The target was L-serine ammonia-lyase from Bacillales, an enzyme that converts serine to pyruvate and ammonia. The sequence used may represent just one of its domains.

Target sequence: MEFQSCFDIIGPIMVGPSSSHTAGVVSMGKFIHELLGGCPEEANIIFYDSFAETHQGHGTDKALLGGLLGMDTDDSRIKNAMELTKEHGLDYEFQFEGSCPYFKHPNTTVVTAKRGEWLVKVGGASLGGGLSKIFMIGDKMVDIRLSTSDDFSVLATHYHSYVLKKTSLEGA

The site lay mostly on β-strands, with adjoining loops at its edge. The binder was a 68-residue miniprotein that met this surface with two helices.

Starting design: MKDEGLTPEERAFKALVEAEFSRTFKEMIRVRKMYREAKARGDKERAKILKERGDRLEDILFELADLI

Co-folded model of the target and the binder:
Amino acid sequence: MEFQSCFDIIGPIMVGPSSSHTAGVVSMGKFIHELLGGCPEEANIIFYDSFAETHQGHGTDKALLGGLLGMDTDDSRIKNAMELTKEHGLDYEFQFEGSCPYFKHPNTTVVTAKRGEWLVKVGGASLGGGLSKIFMIGDKMVDIRLSTSDDFSVLATHYHSYVLKKTSLEGA
Amino acid sequence: MKDEGLTPEERAFKALVEAEFSRTFKEMIRVRKMYREAKARGDKERAKILKERGDRLEDILFELADLI
Repeated sequence: MEFQSCFDIIGPIMVGPSSSHTAGVVSMGKFIHELLGGCPEEANIIFYDSFAETHQGHGTDKALLGGLLGMDTDDSRIKNAMELTKEHGLDYEFQFEGSCPYFKHPNTTVVTAKRGEWLVKVGGASLGGGLSKIFMIGDKMVDIRLSTSDDFSVLATHYHSYVLKKTSLEGA
Repeated sequence: MKDEGLTPEERAFKALVEAEFSRTFKEMIRVRKMYREAKARGDKERAKILKERGDRLEDILFELADLI
């Protein structure tokens, strides 16, 4: 499975979510950012399966934090996302588990995040090629496909009612 | 959850729930950090306890969110 025939080529062969799945993870983070209307104040981030096993070595952790901070997939600041969370006041923690209880996919994450009175729990899977799927918002199973070309601020408005703490923001 | 028409007593209750919501989220984050550290050092028994504690805090958090 790991390290097929190319293991001894010049330098290590980069396999896993470092490039093709990283964009999808940024998109998931940005979707959550737009659901909350800005950078969360606090977040707990669960990586499952392959994400849990490779999170630090492939930048998946930074990609998700970058998205939560509102960065697009091509943002060069993503490599510095952990430092930038301190500047933005995002207090976060990672959790690493085996199988996801909600969705069977090797590259799955569930994020619980809050901003002010807003609380959201979002489950997503990185499908590769910059594509991702949101399979859960709050207690609702959904099927939302994310592409790096989507306008996440517009997309998120369709799911604002799925965020657990409804406010009268739309009535302003 | 909406504020319109709340009595002073209801507003005070909502403020207490919101304060507890914020405190509970912070405690959950702290416990999740302890869990990650316990796992990293191979302390499986403590990690199991901390995971259960963090999960219970998450449950409380969502119950509090429903009251706001």

On the target, the site combined an acidic and polar stretch (E42, N44, D91, E93, Q95 and E97) with a patch formed by T112, A113, K114, L119 and K121, beside a loop carrying E117. In the starting design, the binder's first helix supplied most of the contacts, and its second helix added E58 and F62. Nothing was measured in an assay, so all the structures and effects on binding described here were a model's predictions.

In step 1, when I29→M was modeled, the complex with the target was destabilized. In the binder's first helix, I29 had rested against target N44, whereas the methionine variant could not be placed reliably. A longer, more flexible side chain may have been harder to hold in position. The starting design was kept.

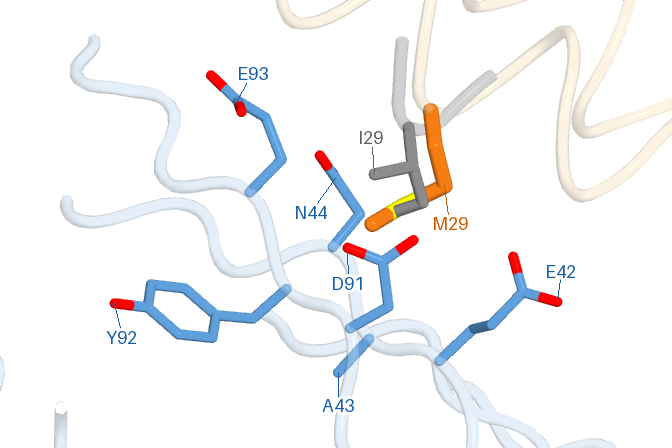
I29→M beside target E42, N44, D91 and E93, with the old side chain gray, the new one orange and the target's residues blue. These views use one predicted model apiece and draw its polar contacts as dashes; the text follows the consensus of the predictions, so the two can differ.

In step 2, according to the prediction, the F62→D variant bound worse than the starting design. From the second helix, F62 had covered target T112, L119 and K121, and no dependable binding arrangement emerged with aspartate. Exchanging a broad ring for a small charged group probably removed useful nonpolar packing, so the edit was dropped.

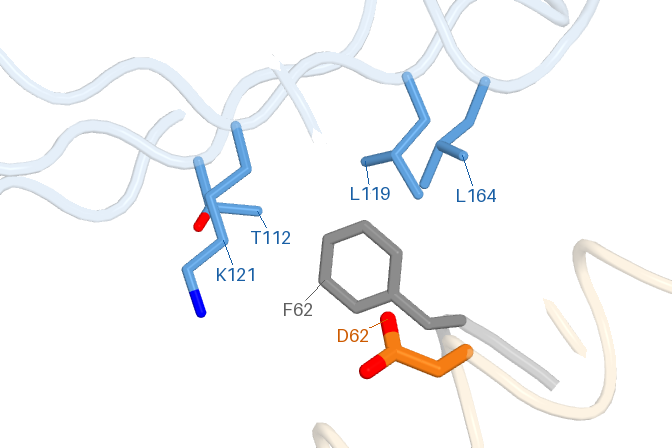
F62→D laid onto the earlier design's pose, near target T112, L119, K121 and L164.

With R32→L in step 3, affinity was expected to decrease. Binder R32, in the first helix, had lain along target N44, E93 and Q95 and formed a hydrogen bond to Q95. The variant's position was uncertain, plausibly because leucine has neither the reach nor the hydrogen-bonding groups for this polar surface. Arginine stayed.

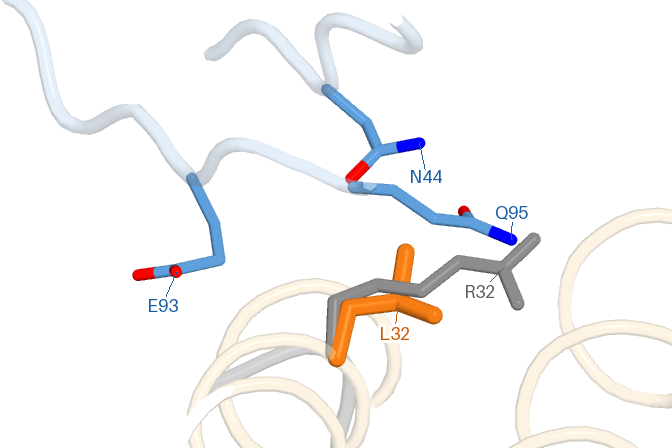
R32→L laid onto the earlier design's pose, near target N44, E93 and Q95.

Step 4, I29→L, was likely highly beneficial for binding relative to the starting design. Where isoleucine had met only target N44, leucine also reached E42, D91 and E93. Elsewhere, binder A65 gained contact with target L119, and binder R36 stopped packing against target E93. Leucine is the same size as isoleucine but branches farther from the backbone, which probably suited both the helix and the surface opposite. This variant became the best design so far.

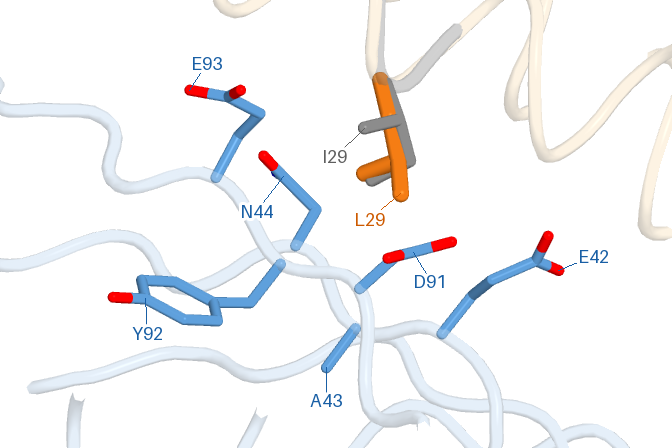
I29→L among target E42, N44, D91 and E93.

When I68→W was modeled in step 5, the complex was essentially unaffected. The binder's terminal I68 had leaned on target K165, while tryptophan only grazed K166. Packing of binder K51 against target E97 and of binder E58 against target K121 was also lost, apparently at little net cost. The edit was not carried forward.

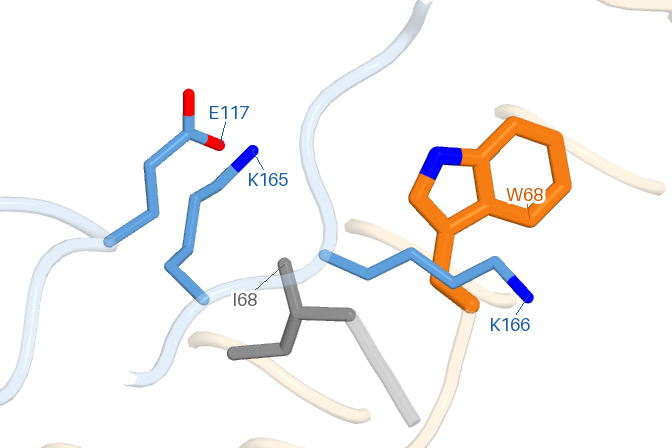
I68→W near target E117, K165 and K166.

In step 6, the K39→W variant was predicted to bind far worse than the best design so far. Binder K39, in the first helix, had donated a hydrogen bond to the backbone of target F96. With tryptophan, the model found no convincing placement. A rigid ring presumably could not stand in for an amine at the end of a flexible chain, and lysine was retained.

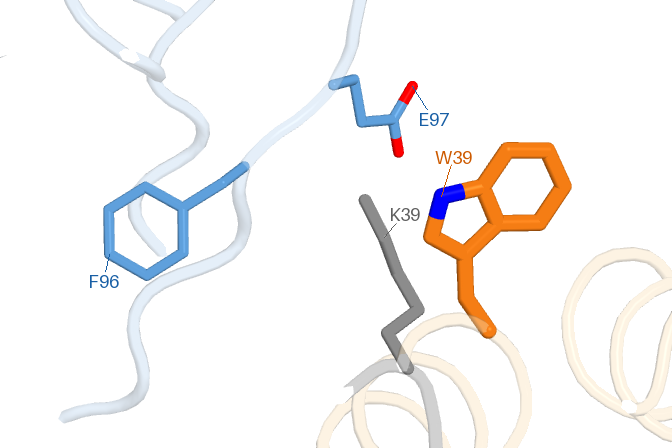
K39→W beside target F96 and E97.

With F25→L in step 7, predicted affinity fell sharply. Binder F25 had sat at the heart of the interface, against target E42, A43, T112, A113, K114 and L119. The variant docked differently, with leucine against target G128. This suggested that a smaller hydrophobic side chain could not anchor the first helix at the original site. The edit was discarded.

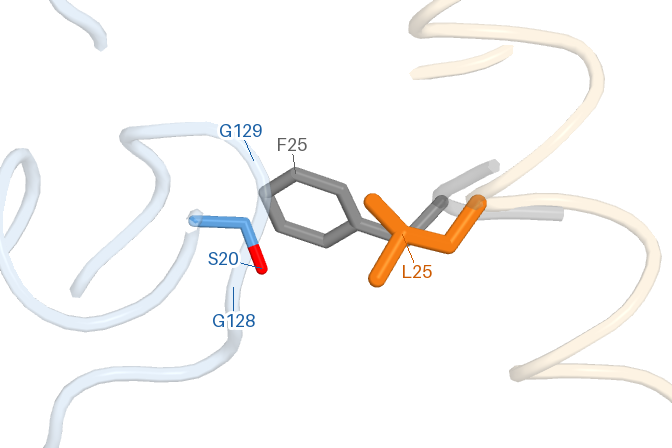
F25→L with the old binder laid onto the new pose, near target S20, G128 and G129.

Step 8, F25→R, was likely very detrimental to binding. No trustworthy arrangement replaced the broad contacts of the phenylalanine. Although acidic target residues lay nearby, arginine's charge seemed no substitute for the ring. Taken with the leucine variant, this pointed to a need for a large, flat, nonpolar side chain, and F25 remained.

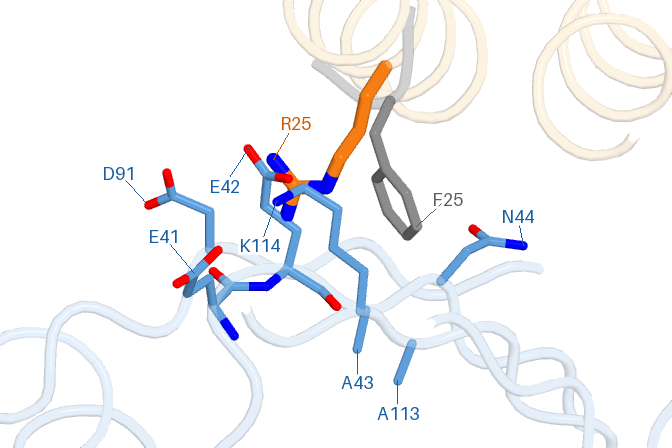
F25→R laid onto the earlier design's pose, near target E42, A43, A113 and K114.

When A19→I was modeled in step 9, the complex was destabilized. Neither residue at this first-helix position made a lasting contact with the target, so the contacts did not explain the result. One possibility was that β-branched isoleucine suited the helix less well than alanine, which was kept.

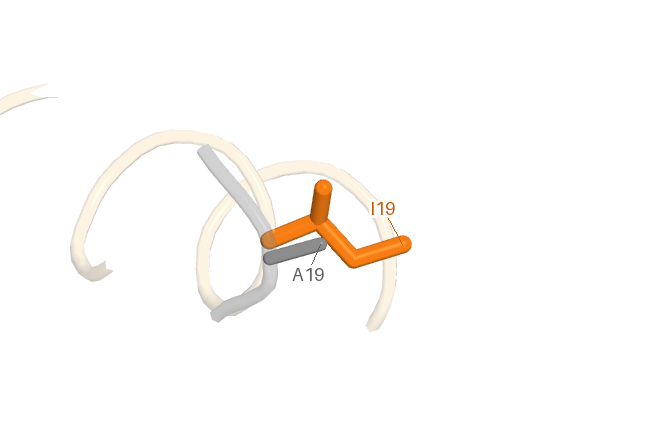
A19→I, with no target residue close enough to be drawn.

In step 10, according to the prediction, the E18→L variant bound better than the best design so far. Binder E18, in the first helix, had held its negative charge close to that of target E117. Leucine packed against E117 instead, so the edit probably relieved a repulsion while adding contact. It was carried forward together with L29.

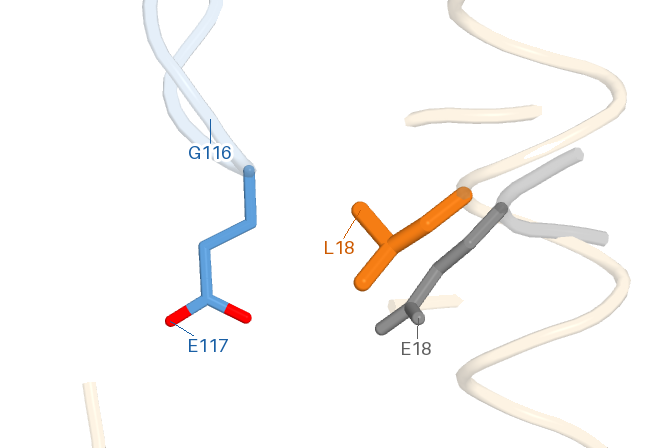
E18→L beside target G116 and E117.

With L29→F in step 11, affinity was expected to drop steeply. In the best design so far, L29 had fitted against target E42, N44 and D91, but the phenylalanine variant had no well-defined docking position. The ring may have been too bulky. Since isoleucine and methionine had also fared worse, shape seemed to matter more than hydrophobicity alone, and leucine stayed.

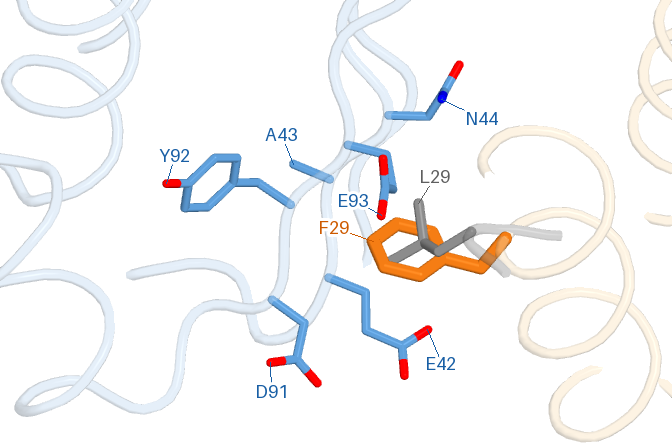
L29→F among target E42, N44, D91 and E93.

Step 12, F62→Y, was likely detrimental to binding relative to the best design so far. Tyrosine kept the contact with target L119 but lost those with T112 and K121. Its hydroxyl may have displaced the ring or been costly to bury. As with aspartate, a more polar residue was disfavored here, and F62 was retained.

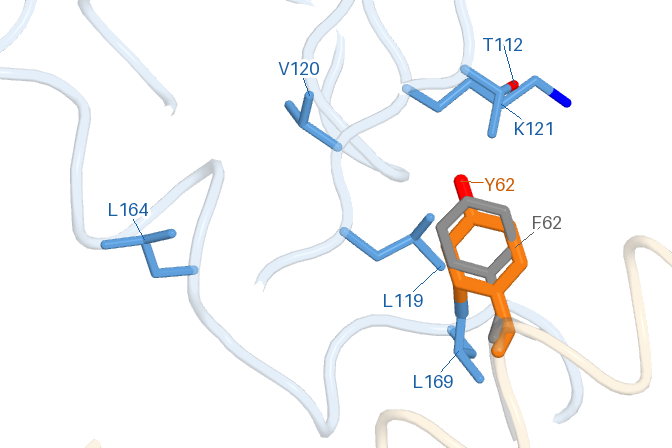
F62→Y near target T112, L119, K121 and L164.

When E58→D was modeled in step 13, the complex was strongly destabilized. Binder E58, in the second helix, had both packed against target K121 and formed a salt bridge with it. Aspartate, one methylene shorter, kept only the bridge. That packing had also vanished in step 5 without evident cost, so its loss was an incomplete explanation, and aspartate's weaker preference for helices may have contributed. Glutamate was kept.

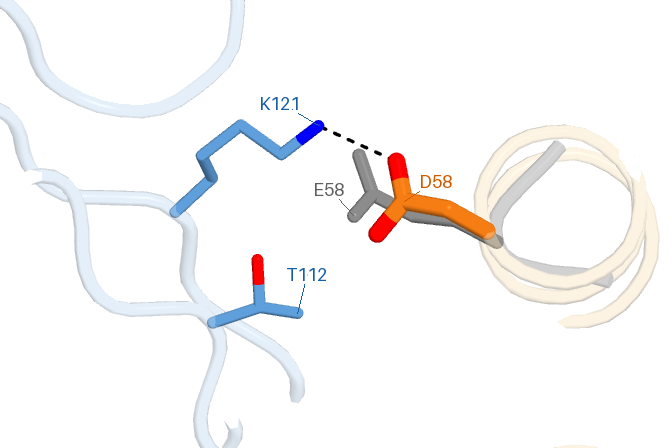
E58→D beside target T112 and K121.

In step 14, the S22→W variant was predicted to bind far worse than the best design so far. Serine, in the first helix, had only brushed target E42 and K114, while tryptophan pressed against K114 and G116. However, binder K14 lost its salt bridge to target E117, binder F21 lost contact with that same residue, and binder A65 left target L119. The large ring probably made room for itself at the expense of the surrounding interface, and the edit was dropped.

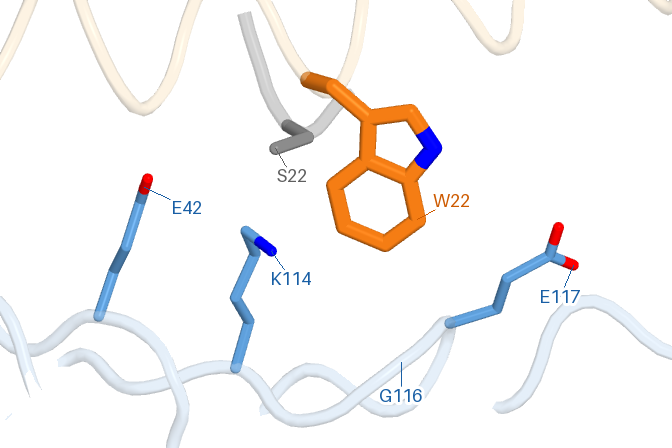
S22→W near target E42, K114, G116 and E117.

With S22→Q in step 15, predicted affinity stayed about level. Like serine, glutamine made only glancing contact with target E42 and K114. The position appeared to accept a flexible polar side chain more readily than a bulky ring, but the extra length brought no advantage, so serine remained.

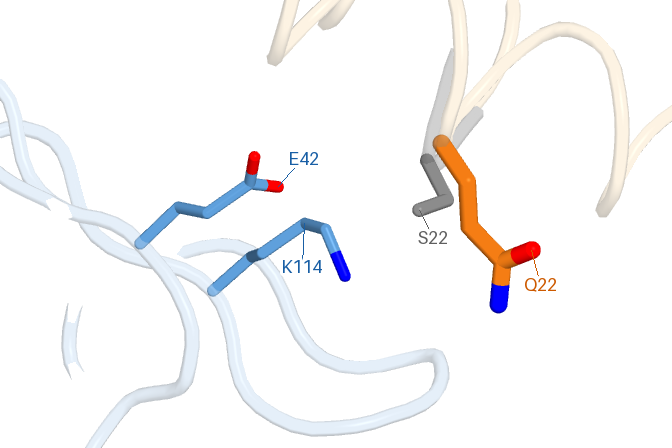
S22→Q beside target E42 and K114.

Step 16, F21→Q, was likely beneficial for binding. From the first helix, F21 had touched target K114, E117 and L119, whereas glutamine kept only K114. Binder A65 lost contact with target L119, as did binder I68 with target E117, but binder S22 gained a hydrogen bond to target E42. A slimmer, polar residue may have let the helix settle into a better position despite the lost packing. The edit was kept.

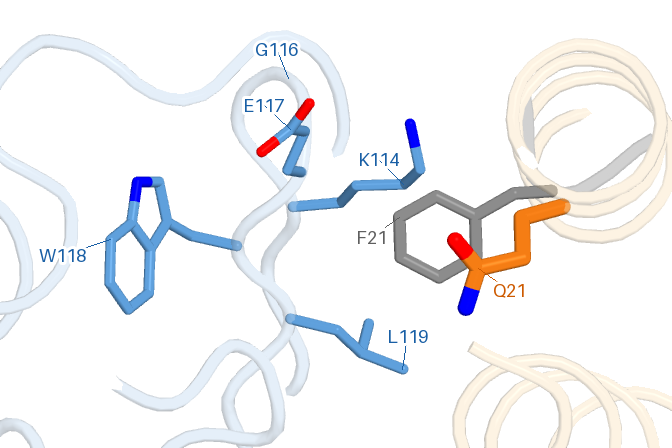
F21→Q near target K114, E117 and L119.

The best design overall carried I29→L, E18→L and F21→Q. It was predicted to bind far better than the starting design, and its interface was modeled with confidence.

Final design: MKDEGLTPEERAFKALVLAEQSRTFKEMLRVRKMYREAKARGDKERAKILKERGDRLEDILFELADLI

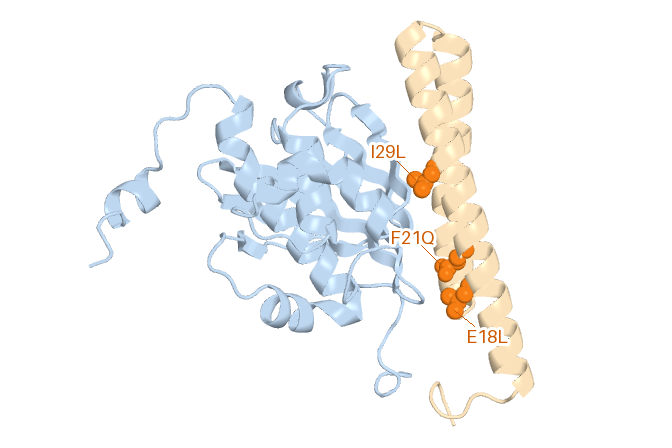
The whole final complex, with the target pale blue, the binder pale orange and the side chains that differ from the start shown as orange spheres.

The predictions favored a binder anchored by closely fitted nonpolar side chains: phenylalanine at 25 between target E42 and the T112 to L119 region, leucine at 29 against target N44 and its neighbors, and phenylalanine at 62 over target T112, L119 and K121. Around these they favored long charged side chains, with binder R32 reaching target Q95, K39 reaching the target's F96 backbone, and E58 pairing with target K121. Near target K114 and E117, the preferred binder residues were leucine at 18, glutamine at 21 and a modest polar residue at 22, with alanine at the noncontacting position 19.

The predictions argued against placing a negative charge beside target E117, putting bulky rings at binder positions 22, 29 or 39, shortening the side chains at 32 or 58, and replacing phenylalanine at 25 or 62 with something smaller or more polar.